User: The target is a DUF305 domain-containing protein from an unclassified Azospirillum, possibly just one domain of it: MVQGGSMSNSPGSQAMMGSMRKMQQSMMTQPMTGDTDHDFASLMREHHRGAVDMARAELQNGRDPELQKLARKIITGQEKEIGQLGRWLACHLAKPLQS
The starting binder is an antibody Fv, numbered sequentially along each chain: VH: EVQLVESGGGLVQPGGSLRLSCAASGFDEDNPYAHWVRQAPGKGLEWVASISLDSGLTYYADSVKGRFTISADTSKNTAYLQMNSLRAEDTAVYYCARTRLLEDSTSLWGLAYWGQGTLVTVSS VL: DIQMTQSPSSLSASVGDRVTITCRASQSINNNFAWYQQKPGKAPKLLIYSASNLYSGVPSRFSGSRSGTDFTLTISSLQPEDFATYYCQQEGIYSVTFGQGTKVEIK

A model of the two together, with the target as the first chain:
Amino acid sequence: MVQGGSMSNSPGSQAMMGSMRKMQQSMMTQPMTGDTDHDFASLMREHHRGAVDMARAELQNGRDPELQKLARKIITGQEKEIGQLGRWLACHLAKPLQS
Amino acid sequence: EVQLVESGGGLVQPGGSLRLSCAASGFDEDNPYAHWVRQAPGKGLEWVASISLDSGLTYYADSVKGRFTISADTSKNTAYLQMNSLRAEDTAVYYCARTRLLEDSTSLWGLAYWGQGTLVTVSS
Amino acid sequence: DIQMTQSPSSLSASVGDRVTITCRASQSINNNFAWYQQKPGKAPKLLIYSASNLYSGVPSRFSGSRSGTDFTLTISSLQPEDFATYYCQQEGIYSVTFGQGTKVEIK
């Protein structure tokens, strides 16, 4: 895996690293409630947003036809799951942690 | 029959605001993205914004970033474009458009469905 | 940003002619490319998606092809209803660019 800061001049690699940093920030700011179902839904939604961003970077900057087709499928599938996780979260309150 | 009907166009002064609506009906298949595309009088097509109806993620042309906001209310099957800080160069017919999914679950990202357009005129 | 350059900007042709319109992307976009037809006062209609796939209901006289960053729309035998303006498009959801258009007129 290429480390951040070692890639220069590639817009695609820079876009992917930006997406990874944004995803990391977003996931780290999700409060963990101790409710496994809620914590899975909130973290997985942020993970999927990052995966969509990375797939977009492949579509914008990549050249391989097989990966281009896979990136489109990733976006389609993960956006549906983002919606599903979001609807689940909107309908389910986190169970209180026992104090 | 798939129909997209835009509304909310009109005359507005520079610096003003306007909200466009695009009501959708007749869809019997997935159409995961809504777009706004505009066309200035006598000019070509210019993409403005898009939203994923599944995830709520939004994307904007540089020319409108910070001024326009695309949104959707899936319970009303309606997409919106909030336009703020309007300029003379925003004068155009605004179309809404939708993508669709193919039978193999890949997205057809071409704009398969279009509304009739609504005219926005930004003029003193 | 990717720029889409169409040529010619206009052409005159007769019914029955073979018509070719080209569009060049400023960088590789693979097959993420579409063609549209627009008649005056009407919304555009999708003709070709993914560079070469004919959209549902579009007559078979229309075809699309790609060579590198050059894309071609061909009408094999022009019909009266084909006089219109044609737009190419870099297909996408996050960055979408149209060509400036090609007007096909009656000779």
How does it sit on the target?

Model: It has no reliably predicted position there. All structures and binding effects here are model predictions, so experiments might show something different.

User: The first trial is heavy Y59S in CDR-H2, where the tyrosine's contacts are unknown. How does it affect predicted binding strength?

Model: Predicted binding strength decreases, so the starting design stays. The serine variant also lacks a dependable pose, leaving no contacts to explain the cost of removing the ring.

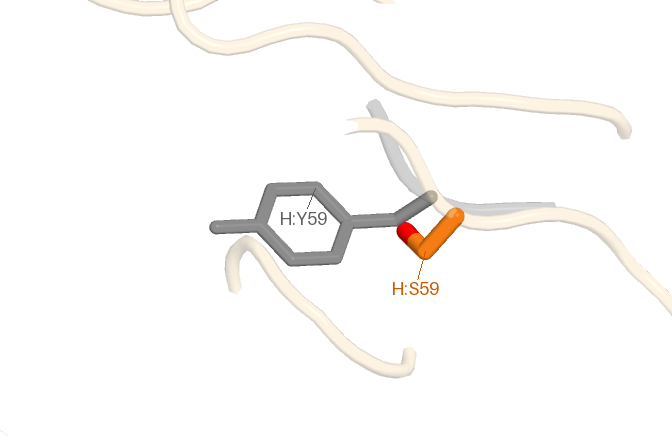
Heavy Y59S, with the old binder laid onto the new pose and no target residue near enough to draw; close-ups show old side chains gray, new ones orange and target residues blue. Throughout, dashed lines are the polar contacts of just the one model drawn; the text counts only contacts that most of the models share.

User: Light N32L replaces a CDR-L1 asparagine, likewise without known contacts. Is it a predicted gain, loss or neutral change?

Model: A predicted gain, making this the best design so far. A pose emerges, with light L32 against the target's helical residues L59 and Q60. A nonpolar side chain probably suits the target's leucine better than a polar amide does.

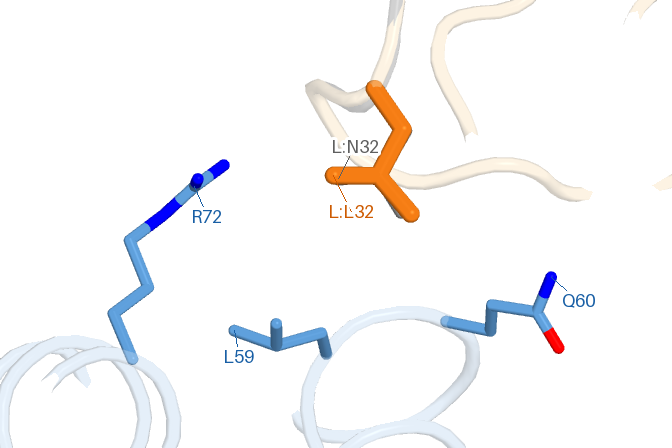
Light N32L near target L59, Q60 and R72, with the old binder laid onto the new pose.

User: Next is light N30S. This CDR-L1 asparagine rests on target Q60 and hydrogen-bonds to the backbone of L59, Q60 and G62. Would the variant be expected to bind less well than the best design so far?

Model: Yes, far less well in the prediction, and the pose becomes uncertain. Asparagine's amide can both donate and accept hydrogen bonds where the target's helix gives way to a loop. Serine's shorter hydroxyl probably cannot span the same backbone groups.

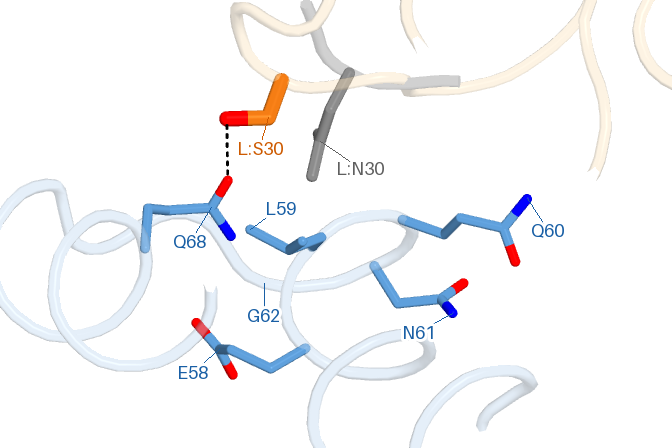
Light N30S with target E58 through G62 and Q68.

User: Light L32W replaces the leucine lying against target L59 and Q60. What happens to predicted binding?

Model: It falls sharply, and the binder has no reliable placement. Tryptophan is also hydrophobic, but its broad, rigid ring is probably too large for this spot. Leucine stays.

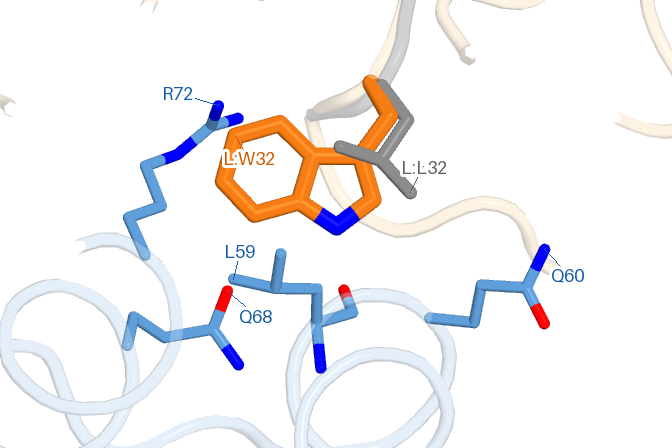
Light L32W near target L59, Q60, Q68 and R72, with the variant laid onto the earlier design's pose.

User: Heavy S55, in CDR-H2, touches target E79 and I82. Would you label heavy S55N a gain, a loss or neutral?

Model: A predicted loss. The asparagine still touches I82 but not E79, and heavy S52 loses its hydrogen bond to E79. The larger side chain may nudge the loop away from that glutamate.

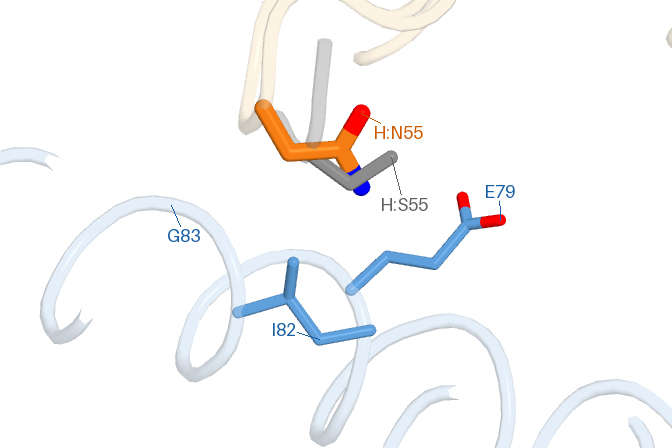
Heavy S55N with target E79, I82 and G83.

User: Heavy D30, in CDR-H1, forms a salt bridge with target K80. Would heavy D30G be expected to bind less well?

Model: No, about as well in the prediction, and aspartate is kept. Glycine makes no lasting target contact, so the bridge appears dispensable. Exposed charge pairs often contribute little because water competes for both partners.

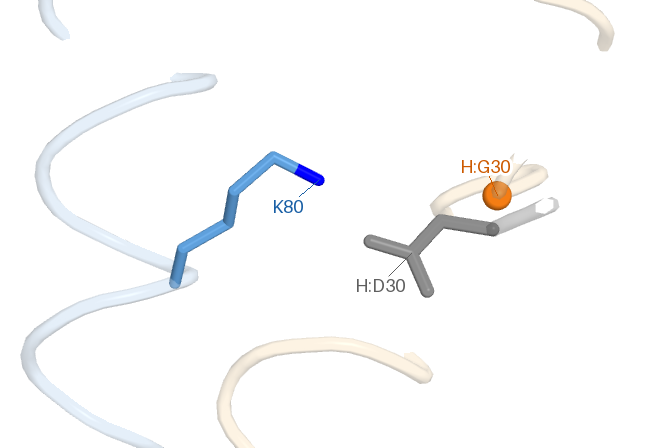
Heavy D30G with target K80.

User: Light N30T changes the asparagine that touches target Q60 and bonds to the backbone of L59, Q60 and G62. What is the predicted effect on binding strength?

Model: A large decrease, with no trustworthy pose remaining. Threonine, like serine, offers a hydroxyl close to the main chain. Together, these variants suggest that the site needs the amide's reach and geometry, beyond simple polarity.

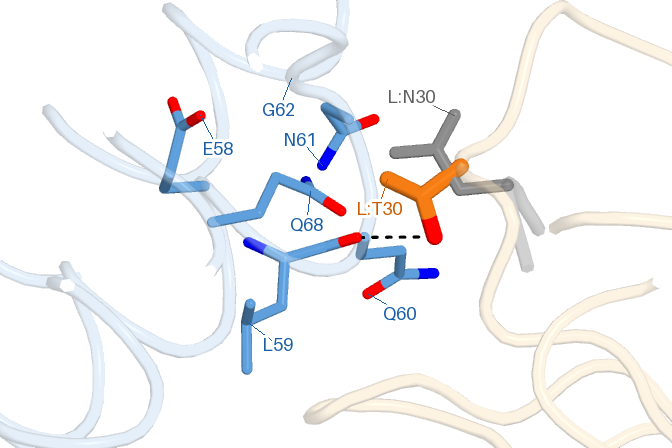
Light N30T with target E58 through G62 and Q68.

User: Heavy S55Y puts a ring in place of the serine beside target E79 and I82. Gain, loss or neutral?

Model: A large predicted loss, and the model cannot place the binder with confidence. Asparagine costs something here and tyrosine costs much more, which suggests there is little room against the target's helix.

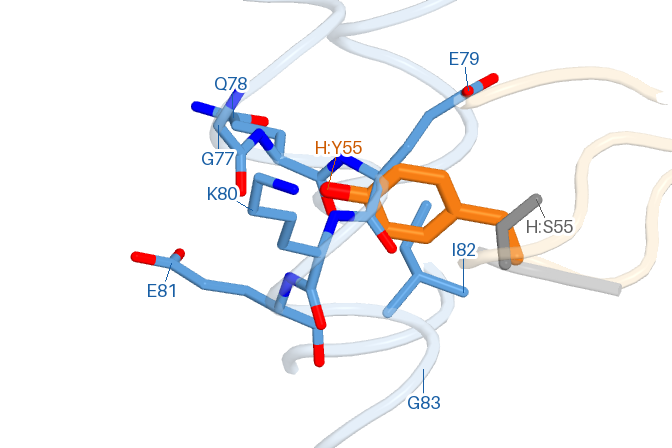
Heavy S55Y near target G77 through G83, with the variant laid onto the earlier design's pose.

User: Heavy N31, in CDR-H1, has no consistent contact with the target. Would heavy N31T be expected to bind less well than the best design so far?

Model: No, it is predicted to bind better, and it is carried forward alongside light N32L. The threonine makes no consistent contact either, but CDR-H3 shifts its grip. The backbones of heavy L102 and S105 gain hydrogen bonds to target R72, heavy T106 moves from R72 to L59, and heavy W109 leaves L59 and I75. The benefit may come indirectly through loop shape, though the contacts do not show how.

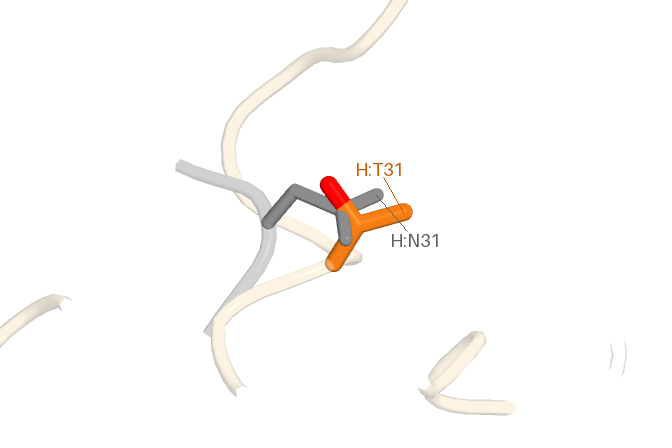
Heavy N31T, with no target residue close enough to draw.

User: Light I93, in CDR-L3, lies against target R56, A57 and Q60. How does light I93E affect predicted binding strength?

Model: Predicted binding strength increases, so this mutation joins the best design so far. Light E93 gives up the isoleucine's packing and hydrogen-bonds to target Q60 through its backbone. The backbone of light S28 also bonds to Q60, and light Y94 settles against R56. Glutamate may suit this polar surface and let the loops seat better, but no salt bridge to R56 appears.

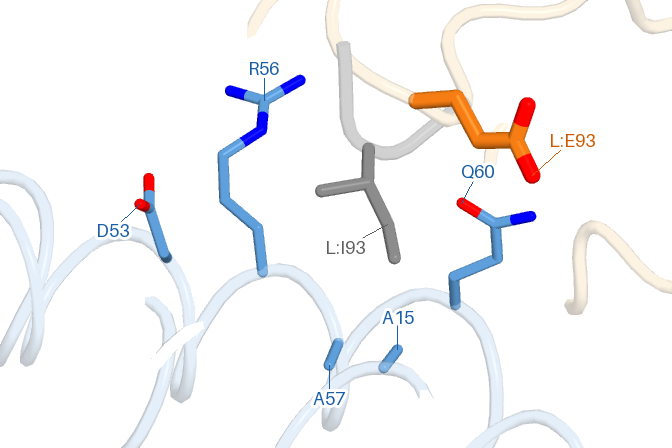
Light I93E with target A15, D53, R56, A57 and Q60.

User: Light L32Q swaps the leucine touching target L59 and Q60 for glutamine. Is that a predicted gain, loss or neutral change?

Model: A predicted loss. Glutamine keeps the contact with L59 but drops the one with Q60. Since leucine also does better than asparagine and tryptophan, the position seems to want both nonpolar character and moderate size.

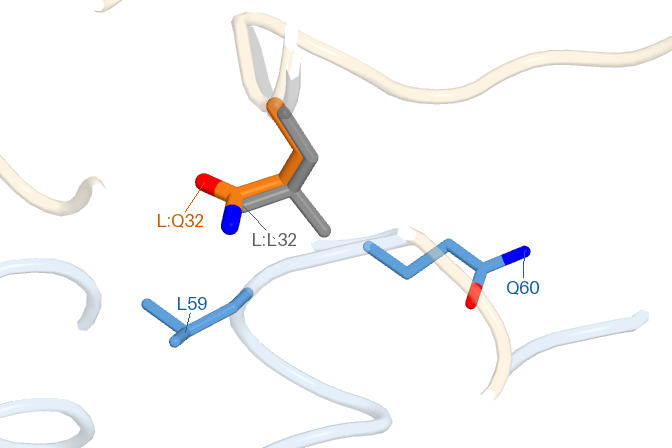
Light L32Q with target L59 and Q60.

User: Heavy G110, in CDR-H3, makes no lasting target contact. Would heavy G110P be expected to bind less well?

Model: No, predicted binding is about the same, and glycine stays. Proline also remains off the target, while heavy L108 picks up a contact with R56. The loop apparently tolerates a stiffer backbone here without a clear benefit.

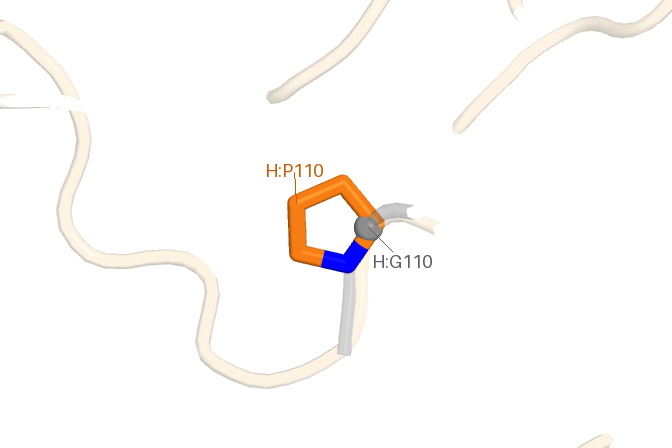
Heavy G110P, with no target residue near enough to show.

User: Light N53K adds a positive charge in CDR-L2, where the asparagine has no regular target contact. What is the predicted impact?

Model: Predicted binding strength is essentially unaffected, and the mutation is not kept. Lysine finds no steady partner either, so this position probably lies outside the interface.

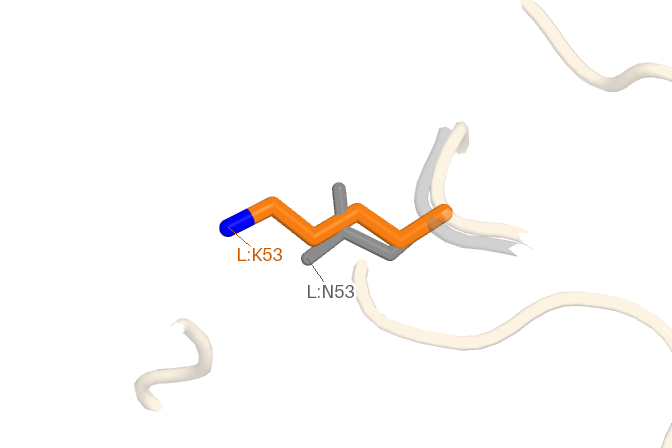
Light N53K, with no target residue within drawing range.

User: Heavy L108, in CDR-H3, nestles against target L59, R72 and I75. Is heavy L108P a gain, a loss or neutral?

Model: A predicted loss. Proline leaves those residues and only grazes R56. The backbone of heavy S107 loses its bond to R72, and heavy Y33 stops packing against E79. Heavy Y33 gains a hydrogen bond to R56, and heavy D30 recovers a salt bridge with K80 that is absent from the best design so far, but these do not compensate. Proline probably lacks the reach to fill the hydrophobic patch and may also bend the loop.

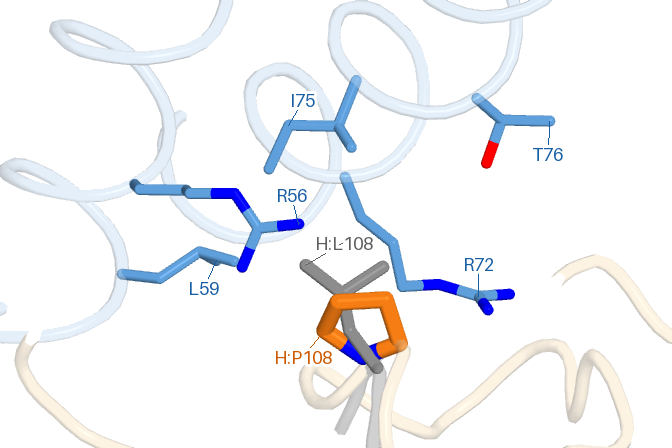
Heavy L108P with target R56, L59, R72, I75 and T76.

User: Heavy L108K replaces that same leucine, against target L59, R72 and I75, with lysine. Would it be expected to bind less well than the best design so far?

Model: Yes, far less well in the prediction. Lysine holds no steady contact, and heavy L101 and L102 lose their interactions with R72, although heavy S107 now packs against it. Heavy Y33 again trades packing on E79 for a bond to R56. A positive charge is probably unwelcome on a hydrophobic patch beside an arginine, and both replacements point to the value of leucine's nonpolar packing.

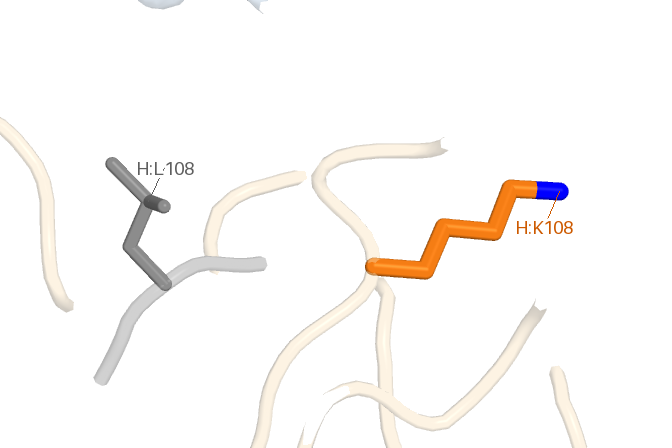
Heavy L108K, with the old binder laid onto the new pose and no target residue close enough to draw.

User: Which design is best overall, and what does this target want from a binder?

Model: The best design carries light N32L, heavy N31T and light I93E: VH: EVQLVESGGGLVQPGGSLRLSCAASGFDEDTPYAHWVRQAPGKGLEWVASISLDSGLTYYADSVKGRFTISADTSKNTAYLQMNSLRAEDTAVYYCARTRLLEDSTSLWGLAYWGQGTLVTVSS VL: DIQMTQSPSSLSASVGDRVTITCRASQSINNLFAWYQQKPGKAPKLLIYSASNLYSGVPSRFSGSRSGTDFTLTISSLQPEDFATYYCQQEGEYSVTFGQGTKVEIK

It is predicted to bind far better than the starting design, with moderate confidence in the modelled interface.

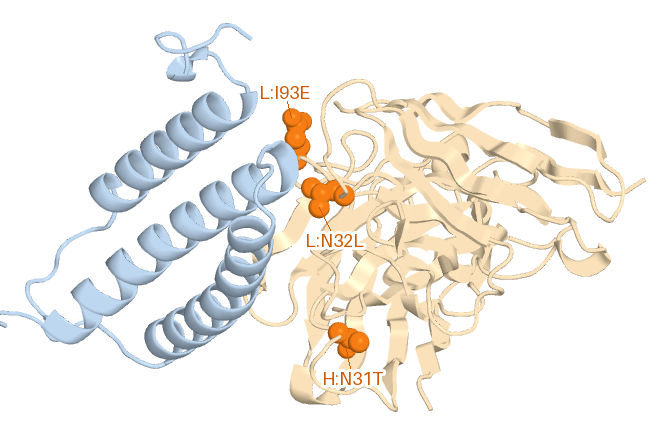
The whole final complex, with the target pale blue, the binder pale orange and side chains that differ from the start as orange spheres.

The predictions favor a grip on a mostly helical surface. Around target L59 and Q60, they favor asparagine at light 30 to bond with the backbone, and a medium-sized nonpolar residue at light 32. Leucine at heavy 108 covers target L59, R72 and I75, while the backbones of heavy L102, S105 and S107 bond to R72.

At target E79, heavy Y33 and S52 supply hydrogen bonds, and a small serine fits best among the residues tried at heavy 55. Heavy D54 pairs with target K80, and light Y94 bonds to D53 and rests on R56, though neither is tested by mutation. Threonine at heavy 31 and glutamate at light 93 are favored, apparently through how the loops sit.

The predictions disfavor short hydroxyl side chains at light 30, amides or a bulky ring at light 32, larger residues at heavy 55, and proline or lysine at heavy 108. Serine at heavy 59 also does worse, for unclear reasons, while the changes tried at heavy 30, heavy 110 and light 53 make little predicted difference.